Interviewer: The target is a GIY-YIG nuclease family protein from Pseudomonas.

Target sequence: MDVPDCAAIAARLRVLADLVESSDVDDVGQFSISFEAVRAERPAAWLKEIKAWGVADYRYLYQFSISSDHSSRLRTAFFEAKEAKVGDRAYCRLNALPDGDTDSTALYVGGTQELSKRLTGHLGYGYGRTYAMHLSHWLPELEGKLELQVWRYKSDVAPATIQAIEDGLWAIRKPLLGRQGAR

Starting binder: MRVTMSHDEFYDFADQLEAEFGDDFDESKLDPLIADPDNEDYVILEFTEKTDKKILEMLLKFLKRR

Structure prediction before any mutation:
Amino acid sequence: MDVPDCAAIAARLRVLADLVESSDVDDVGQFSISFEAVRAERPAAWLKEIKAWGVADYRYLYQFSISSDHSSRLRTAFFEAKEAKVGDRAYCRLNALPDGDTDSTALYVGGTQELSKRLTGHLGYGYGRTYAMHLSHWLPELEGKLELQVWRYKSDVAPATIQAIEDGLWAIRKPLLGRQGAR
Amino acid sequence: MRVTMSHDEFYDFADQLEAEFGDDFDESKLDPLIADPDNEDYVILEFTEKTDKKILEMLLKFLKRR
């Protein structure tokens, strides 16, 4: 019999599912920043607030969100910036749109242990050669806000469990930008 | 020499470089920092004879603690 031991494999997956279901979020952060503020300059005060909340030795899952009214315009602007390599930045992936985006407002879903630095990169004020949204280099002159939700997890939650949650969140939210987490 | 780091590893190393060099540090001192074409969560650091010797020393220490 040359097949994998699927019963043992399934048992491992069930354990992981139980761990995901029982995992506790230590805290949830909610942050908002206008498109104008992102375009104008590095938002030092906003990032400082997030750094103070984003204490070391935790793992963070986060979602950037926008109004659905903006998704088509932002998708087009991002595509053009990525094609033109605006600002010599490493732009993350532009995802294919799923059926109907009327309820989906997800722009990017990710995970990090270095929250403030990662978010600085996404805003376009970090290291140019890290893959990110790099928003300040292309965000069109629209009125609107970026909403950011962040889930904080203690380090005692296993990395595999956090990765499974991130992958699941990505698959459910179907963000416009960014690939499902690398392994 | 090439070293592949996750974004989180890179940010940790970058914190140490920023602390060491202060206002004199910027991305250009990492010659070059390369976005990994095969993996969006990784960067590649490429070090040559032109690389600052202190940065290379710090990298080797960082890699030993990995």
């Amino acid at each position: 019999m040359d097949v994998p031991d699927c019963a043992a494999i399934a048992a491992r997956l069930r354990v992981l599912a139980d761990l995901v279901e029982s995992s506790d979020v230590d805290d949830v952060g909610q942050f908002s920043i206008s498109f104008e503020a992102v375009r104008a300059e590095r938002p030092a005060a906003w990032l400082k607030e997030i750094k103070a909340w984003g204490v070391a030795d935790y793992r963070y899952l986060y979602q950037f969100s926008i109004s659905s009214d903006h998704s088509s315009r932002l998708r087009t602007a991002f595509f053009e910036a990525k094609e033109a390599k605006v600002g010599d930045r490493a732009y993350c992936r532009l995802n294919a749109l799923p059926d109907g985006d009327t309820d989906s407002t997800a722009l990017y879903v990710g995970g990090t242990q270095e929250l403030s630095k990662r978010l600085t990169g996404h805003l376009g004020y970090g290291y140019g050669r890290t893959y990110a949204m790099h928003l300040s280099h292309w965000l069109p002159e629209l009125e609107g806000k970026l909403e950011l939700q962040v889930w904080r997890y203690k380090s005692d939650v296993a990395p595999a469990t956090i990765q499974a949650i991130e992958d699941g969140l990505w698959a459910i939210r179907k963000p416009l930008l960014g690939r499902q987490g690398a392994r | 020499m090439r070293v592949t780091m996750s974004h989180d590893e890179f940010y940790d190393f970058a914190d140490q470089l920023e602390a060491e060099f202060g206002d004199d540090f910027d991305e250009s001192k990492l010659d070059p920092l390369i976005a990994d074409p095969d993996n969006e969560d990784y960067v590649i650091l490429e070090f040559t004879e032109k690389t600052d010797k202190k940065i290379l020393e710090m990298l080797l220490k960082f890699l030993k603690r990995r």

All structures and outcomes here are computed predictions, not measurements. What does L33N do in the first trial?

Designer: Predicted binding is reduced. The binder's Leu33, on a strand, rests against the target's Tyr127 and Arg129, whereas asparagine only grazes Arg129. Binder residues Phe10, Phe25 and Val43 also lose their target contacts, so the greasy leucine probably supports a whole patch that a polar amide cannot.

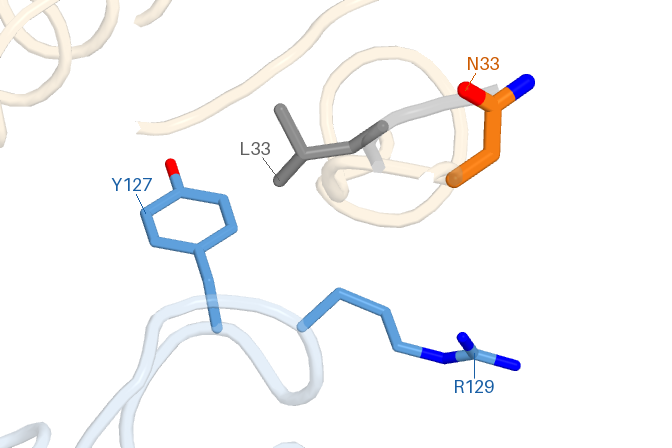
L33N, with the old side chain gray, the new one orange, and the target's Tyr127 and Arg129 blue. In every panel, a dashed line is a polar contact in that particular model; the description keeps to bonds found in a majority of the models.

Interviewer: What about F13I/D41N?

Designer: Predicted binding is essentially unchanged. Neither side chain at helix position 13 touches the target steadily. In the binder's loop, Asn41 stays against the target's Ala182 but lacks the backbone hydrogen bond that Asp41 makes there. The starting design remains the running best.

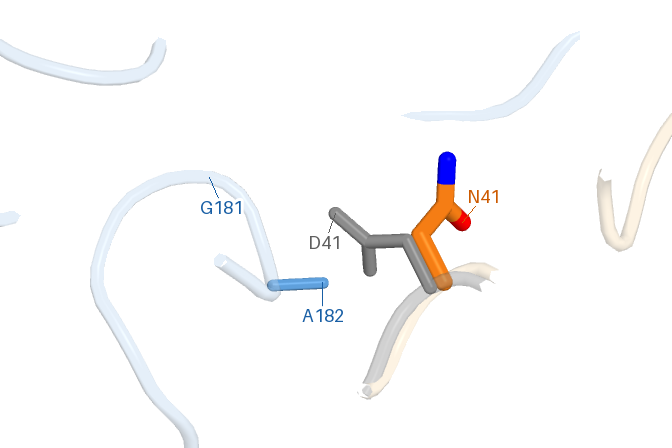
D41N beside the target's Gly181 and Ala182.

Interviewer: How does F25M/A35R fare?

Designer: It ranks worse. Both positions are in binder loops. Phe25 lies against the target's Tyr127, a contact methionine fails to keep. Ala35 fits against the target's Arg129 and Tyr131, while arginine there brings a positive charge close to Arg129. Either the lost ring or the repulsion could be responsible.

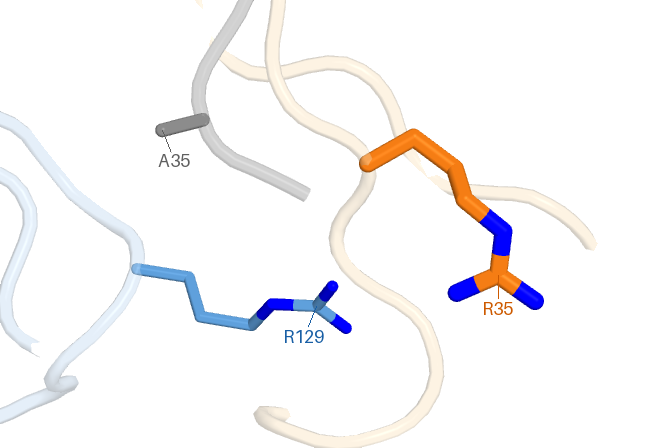
A35R near the target's Arg129, with the old binder laid onto the new pose.

Interviewer: And Y11W, in the binder's first helix?

Designer: That is predicted to weaken binding. Tyr11 lies against the target's Glu114, Lys117 and Arg118. Tryptophan keeps those partners and adds Thr130, so the contacts don't explain the result.

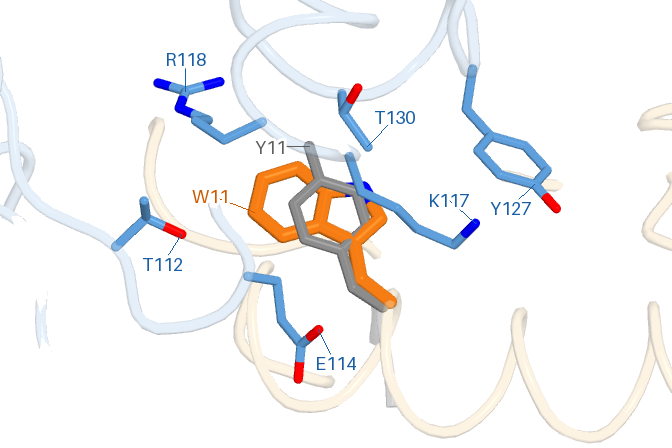
Y11W among target residues including Glu114, Lys117, Arg118 and Thr130.

Interviewer: What happens with V43A?

Designer: It is a poorer predicted binder. From a binder strand, Val43 reaches the target's Thr130, and the shorter alanine does not. The binder's Phe25 and Leu33 also leave the target's Tyr127, suggesting that valine's bulk helps hold the neighboring surface in place.

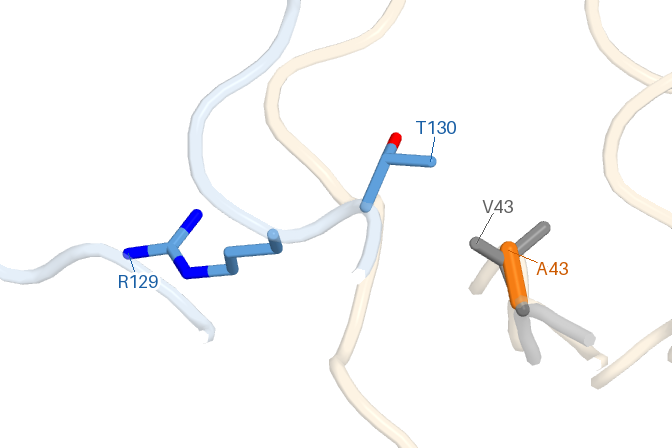
V43A near the target's Arg129 and Thr130.

Interviewer: What does E40K do?

Designer: It ranks far worse. The binder's loop residue Glu40 nestles among the target's Cys92, Arg93, Tyr131 and Arg179 and hydrogen-bonds to the Arg93 backbone. With lysine, the binder cannot be placed with any confidence. A positive charge between two arginines is the likely problem.

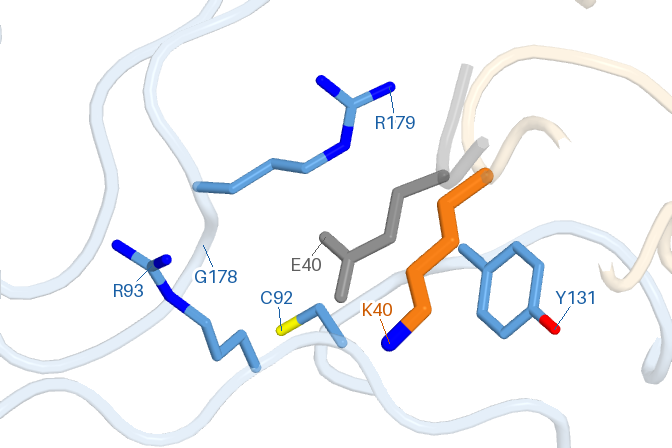
E40K with the target's Cys92, Arg93, Tyr131 and Arg179.

Interviewer: How about E18L?

Designer: Expect a weaker binder. Glu18, in the binder's first helix, forms a salt bridge with the target's Lys117 and a hydrogen bond with Tyr127. Leucine can make neither and finds no lasting contact of its own, which plausibly accounts for the drop.

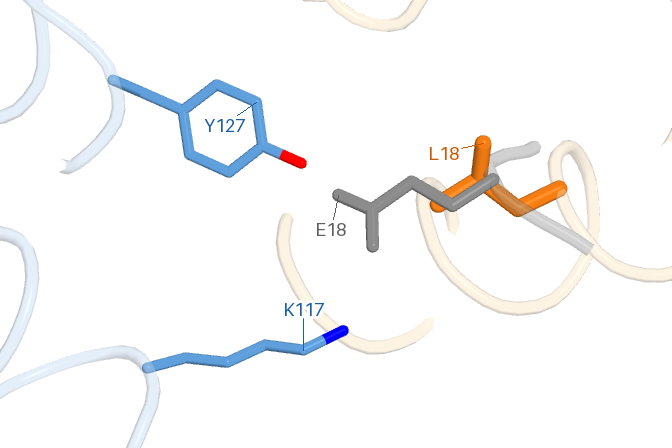
E18L with the target's Lys117 and Tyr127.

Interviewer: And Y42M?

Designer: It ranks about the same. The binder's Tyr42, in a loop, has no stable target contact, and methionine only brushes the target's Tyr131. Little seems to be at stake here.

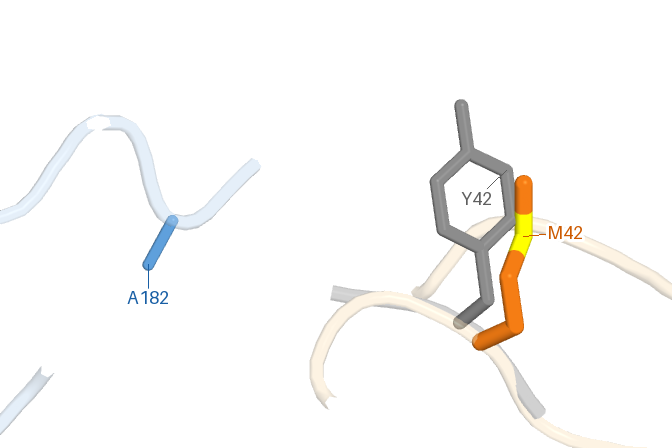
Y42M near the target's Ala182.

Interviewer: What comes of D38N?

Designer: Predicted binding holds level. Asp38, in the same binder loop, just skims the target's Arg179, and asparagine has no regular partner. That charge appears to contribute little in this design, and the starting sequence is still the running best.

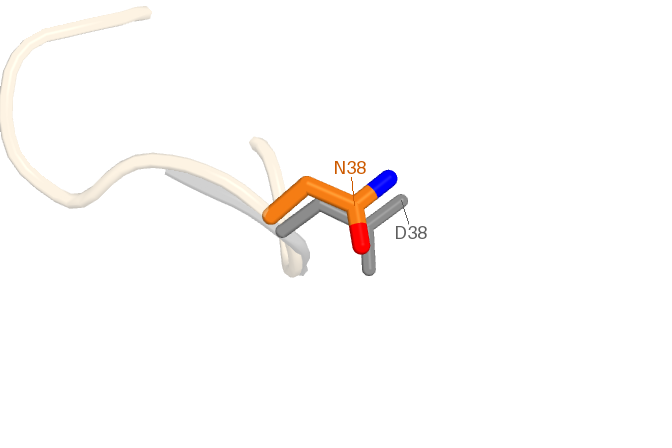
D38N, with no target residue close enough to be drawn.

Interviewer: What about D12R/N39D?

Designer: Predicted binding is improved, and this becomes the running best. In the binder's helix, Asp12 has no steady contact, but arginine forms a salt bridge with the target's Glu114. In the loop, Asn39 only grazes the target's Tyr131 and Arg179, whereas aspartate pairs with Arg179, as the binder's Asp41 now does too. Both substitutions complement a target charge, though their contributions cannot be separated.

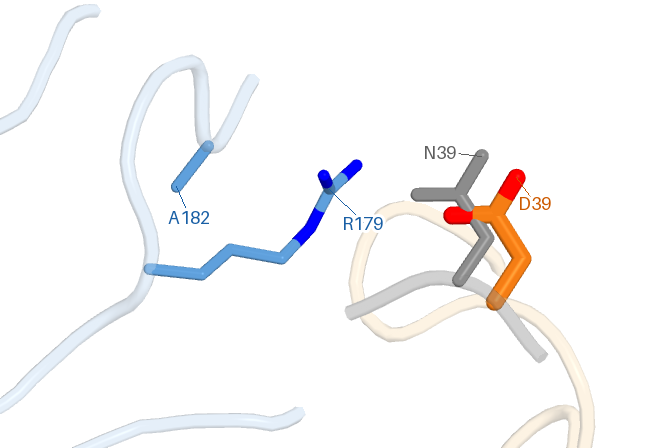
N39D with the target's Arg179 and Ala182.

Interviewer: On that design, how does A35I/D36Q do?

Designer: The pair is predicted to weaken binding. Isoleucine loses the fit of the binder's Ala35 against the target's Arg129 and Tyr131. Glutamine touches the target's Ala90 but gives up Asp36's backbone hydrogen bond to Tyr131. This loop may need a small residue at 35, although neither larger replacement is tried alone.

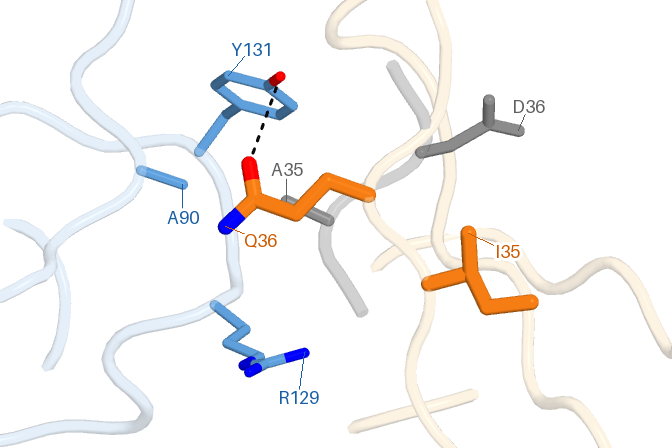
D36Q and A35I with the target's Ala90, Arg129 and Tyr131.

Interviewer: And E27P/Y42I?

Designer: That gives a poorer predicted binder. The binder's loop residue Glu27 leans on the target's Tyr127 and hydrogen-bonds to the Gly128 backbone. Proline loses the bond and hardly reaches the ring. Isoleucine at 42 drops only a faint contact with the target's Tyr131, so proline is the likelier cause, though it is not isolated.

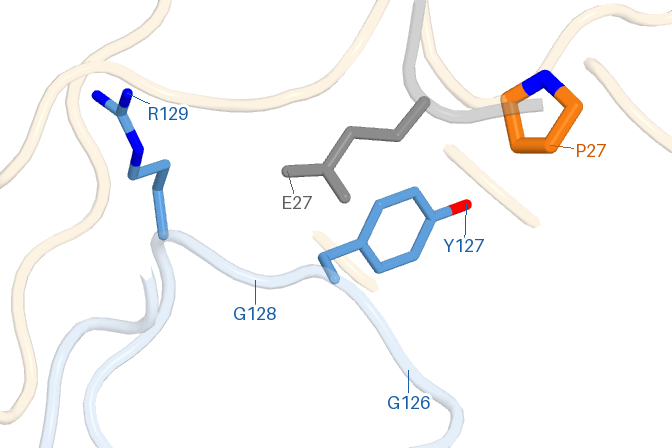
E27P beside the target's Gly126, Tyr127, Gly128 and Arg129.

Interviewer: What does D41N do alone, on the running best?

Designer: It ranks better and is carried forward. Asparagine keeps the contact with the target's Ala182 and the hydrogen bond to the Arg183 backbone, but gives up the salt bridge to Arg179. The contacts don't explain the gain. Perhaps a neutral amide eases repulsion in a binder loop made more acidic by Asp39. That would fit the level result earlier, although F13I is also present in that trial.

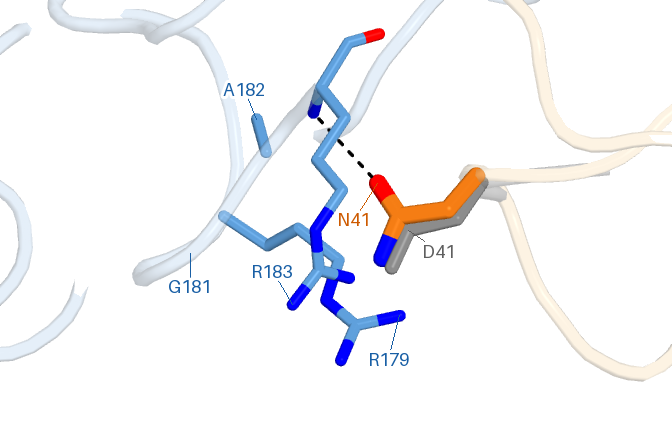
D41N with the target's Arg179, Gly181, Ala182 and Arg183.

Interviewer: How does E18Q/N41Y fare?

Designer: Predicted binding is greatly reduced. Glutamine loses Glu18's links to the target's Lys117 and Tyr127, as leucine does. Tyrosine at 41 lies along the target's Gly181 and Ala182, and its backbone partner is Gln180 instead of Arg183. Losing the acid probably matters, but the bulky ring may add to the cost.

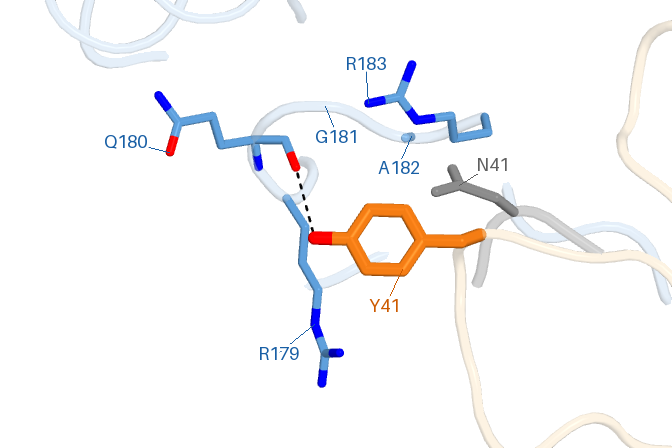
N41Y along the target's Arg179 to Arg183.

Interviewer: What about I34P?

Designer: It ranks worse. The binder's loop residue Ile34 scarcely meets the target's Arg129, while proline sits against both Arg129 and Tyr131. Yet the binder's helix loses contacts, from His7 to Tyr131, Asp8 to Glu114 and Phe10 to Thr130. The local gain may come at the price of a shifted pose.

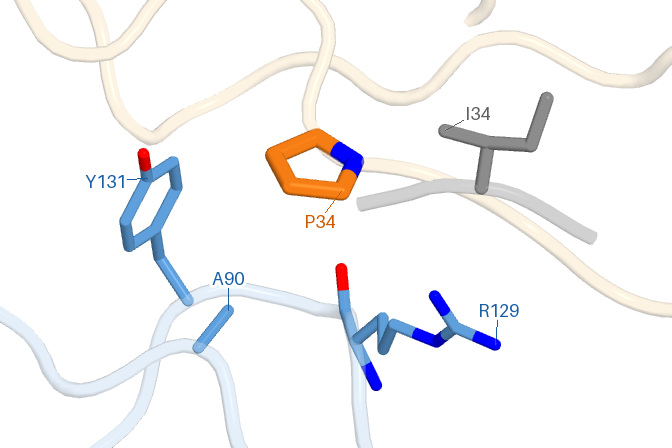
I34P with the target's Ala90, Arg129 and Tyr131, the old binder laid onto the new pose.

Interviewer: And P32I?

Designer: This is expected to be a stronger binder, and it becomes the running best. Pro32, on a binder strand, has no steady target contact, whereas isoleucine rests on the target's Arg129. The binder's Ile34 now settles against Ala90 and Arg129, Leu33 leaves Arg129, and His7 moves from the target's Thr130 and Tyr131 to Arg118. Isoleucine suits strands and can cover the hydrocarbon stem of arginine, either of which may help.

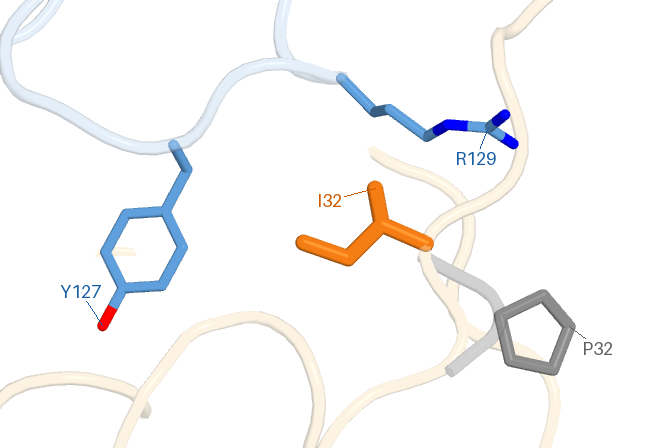
P32I with the target's Tyr127 and Arg129, the old binder laid onto the new pose.

Interviewer: What does I34P do with Ile32 in place?

Designer: Predicted binding is about unchanged, so Ile34 stays. Proline keeps the contacts with the target's Arg129 and Tyr131, losing Ala90. Its effect seems to depend on its neighbors, since it carries a cost when binder position 32 is also proline.

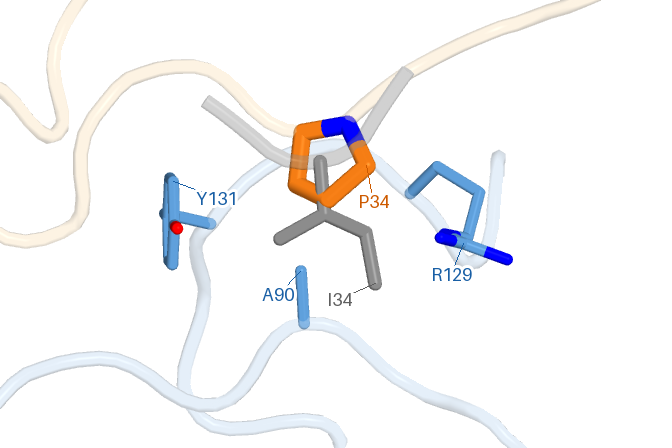
I34P with the target's Ala90, Arg129 and Tyr131.

Interviewer: And D24A/I34P?

Designer: Again the ranking hardly moves, and neither substitution is kept. Binder loop position 24 has no steady target contact as aspartate or alanine, and Pro34 meets the same target residues as before.

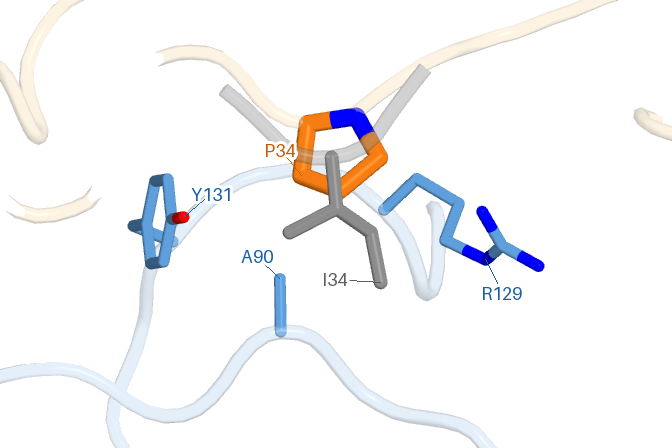
I34P, from D24A/I34P, beside the target's Ala90, Arg129 and Tyr131.

Interviewer: Which design is best overall?

Designer: The one carrying D12R/P32I/N39D/D41N. It ranks far better than the start, with a confidently predicted interface.

Final binder: MRVTMSHDEFYRFADQLEAEFGDDFDESKLDILIADPDDENYVILEFTEKTDKKILEMLLKFLKRR

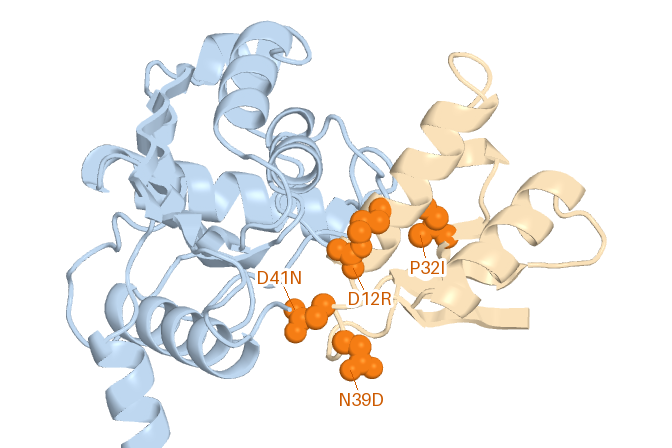
The final complex, target pale blue and binder pale orange, with side chains that differ from the start as orange spheres.

Interviewer: What does this target want from a binder?

Designer: The predictions favor hydrophobic cover for the target's loop from Tyr127 to Tyr131. The binder supplies it with Phe10, Phe25, Ile32, Ile34 and Val43, alongside Leu33, a small Ala35 and the hydrogen-bonding Glu27.

They also favor matched charges. On the binder's helix, Arg12 pairs with the target's Glu114, and Glu18 with Lys117, while tyrosine at 11 is preferred to tryptophan. The target's Arg93 and Arg179 suit an acidic binder loop, above all Glu40, with a neutral Asn41 beside it. In the final model, the binder's Asp38 and Glu40 bridge to Arg179, rather than Asp39.

They disfavor a positive charge at binder position 40, losing the acid at 18, a polar residue at 33 and a shorter one at 43. Bulk at 35 or 41 and proline at 27 also look risky, though that evidence comes only from paired substitutions.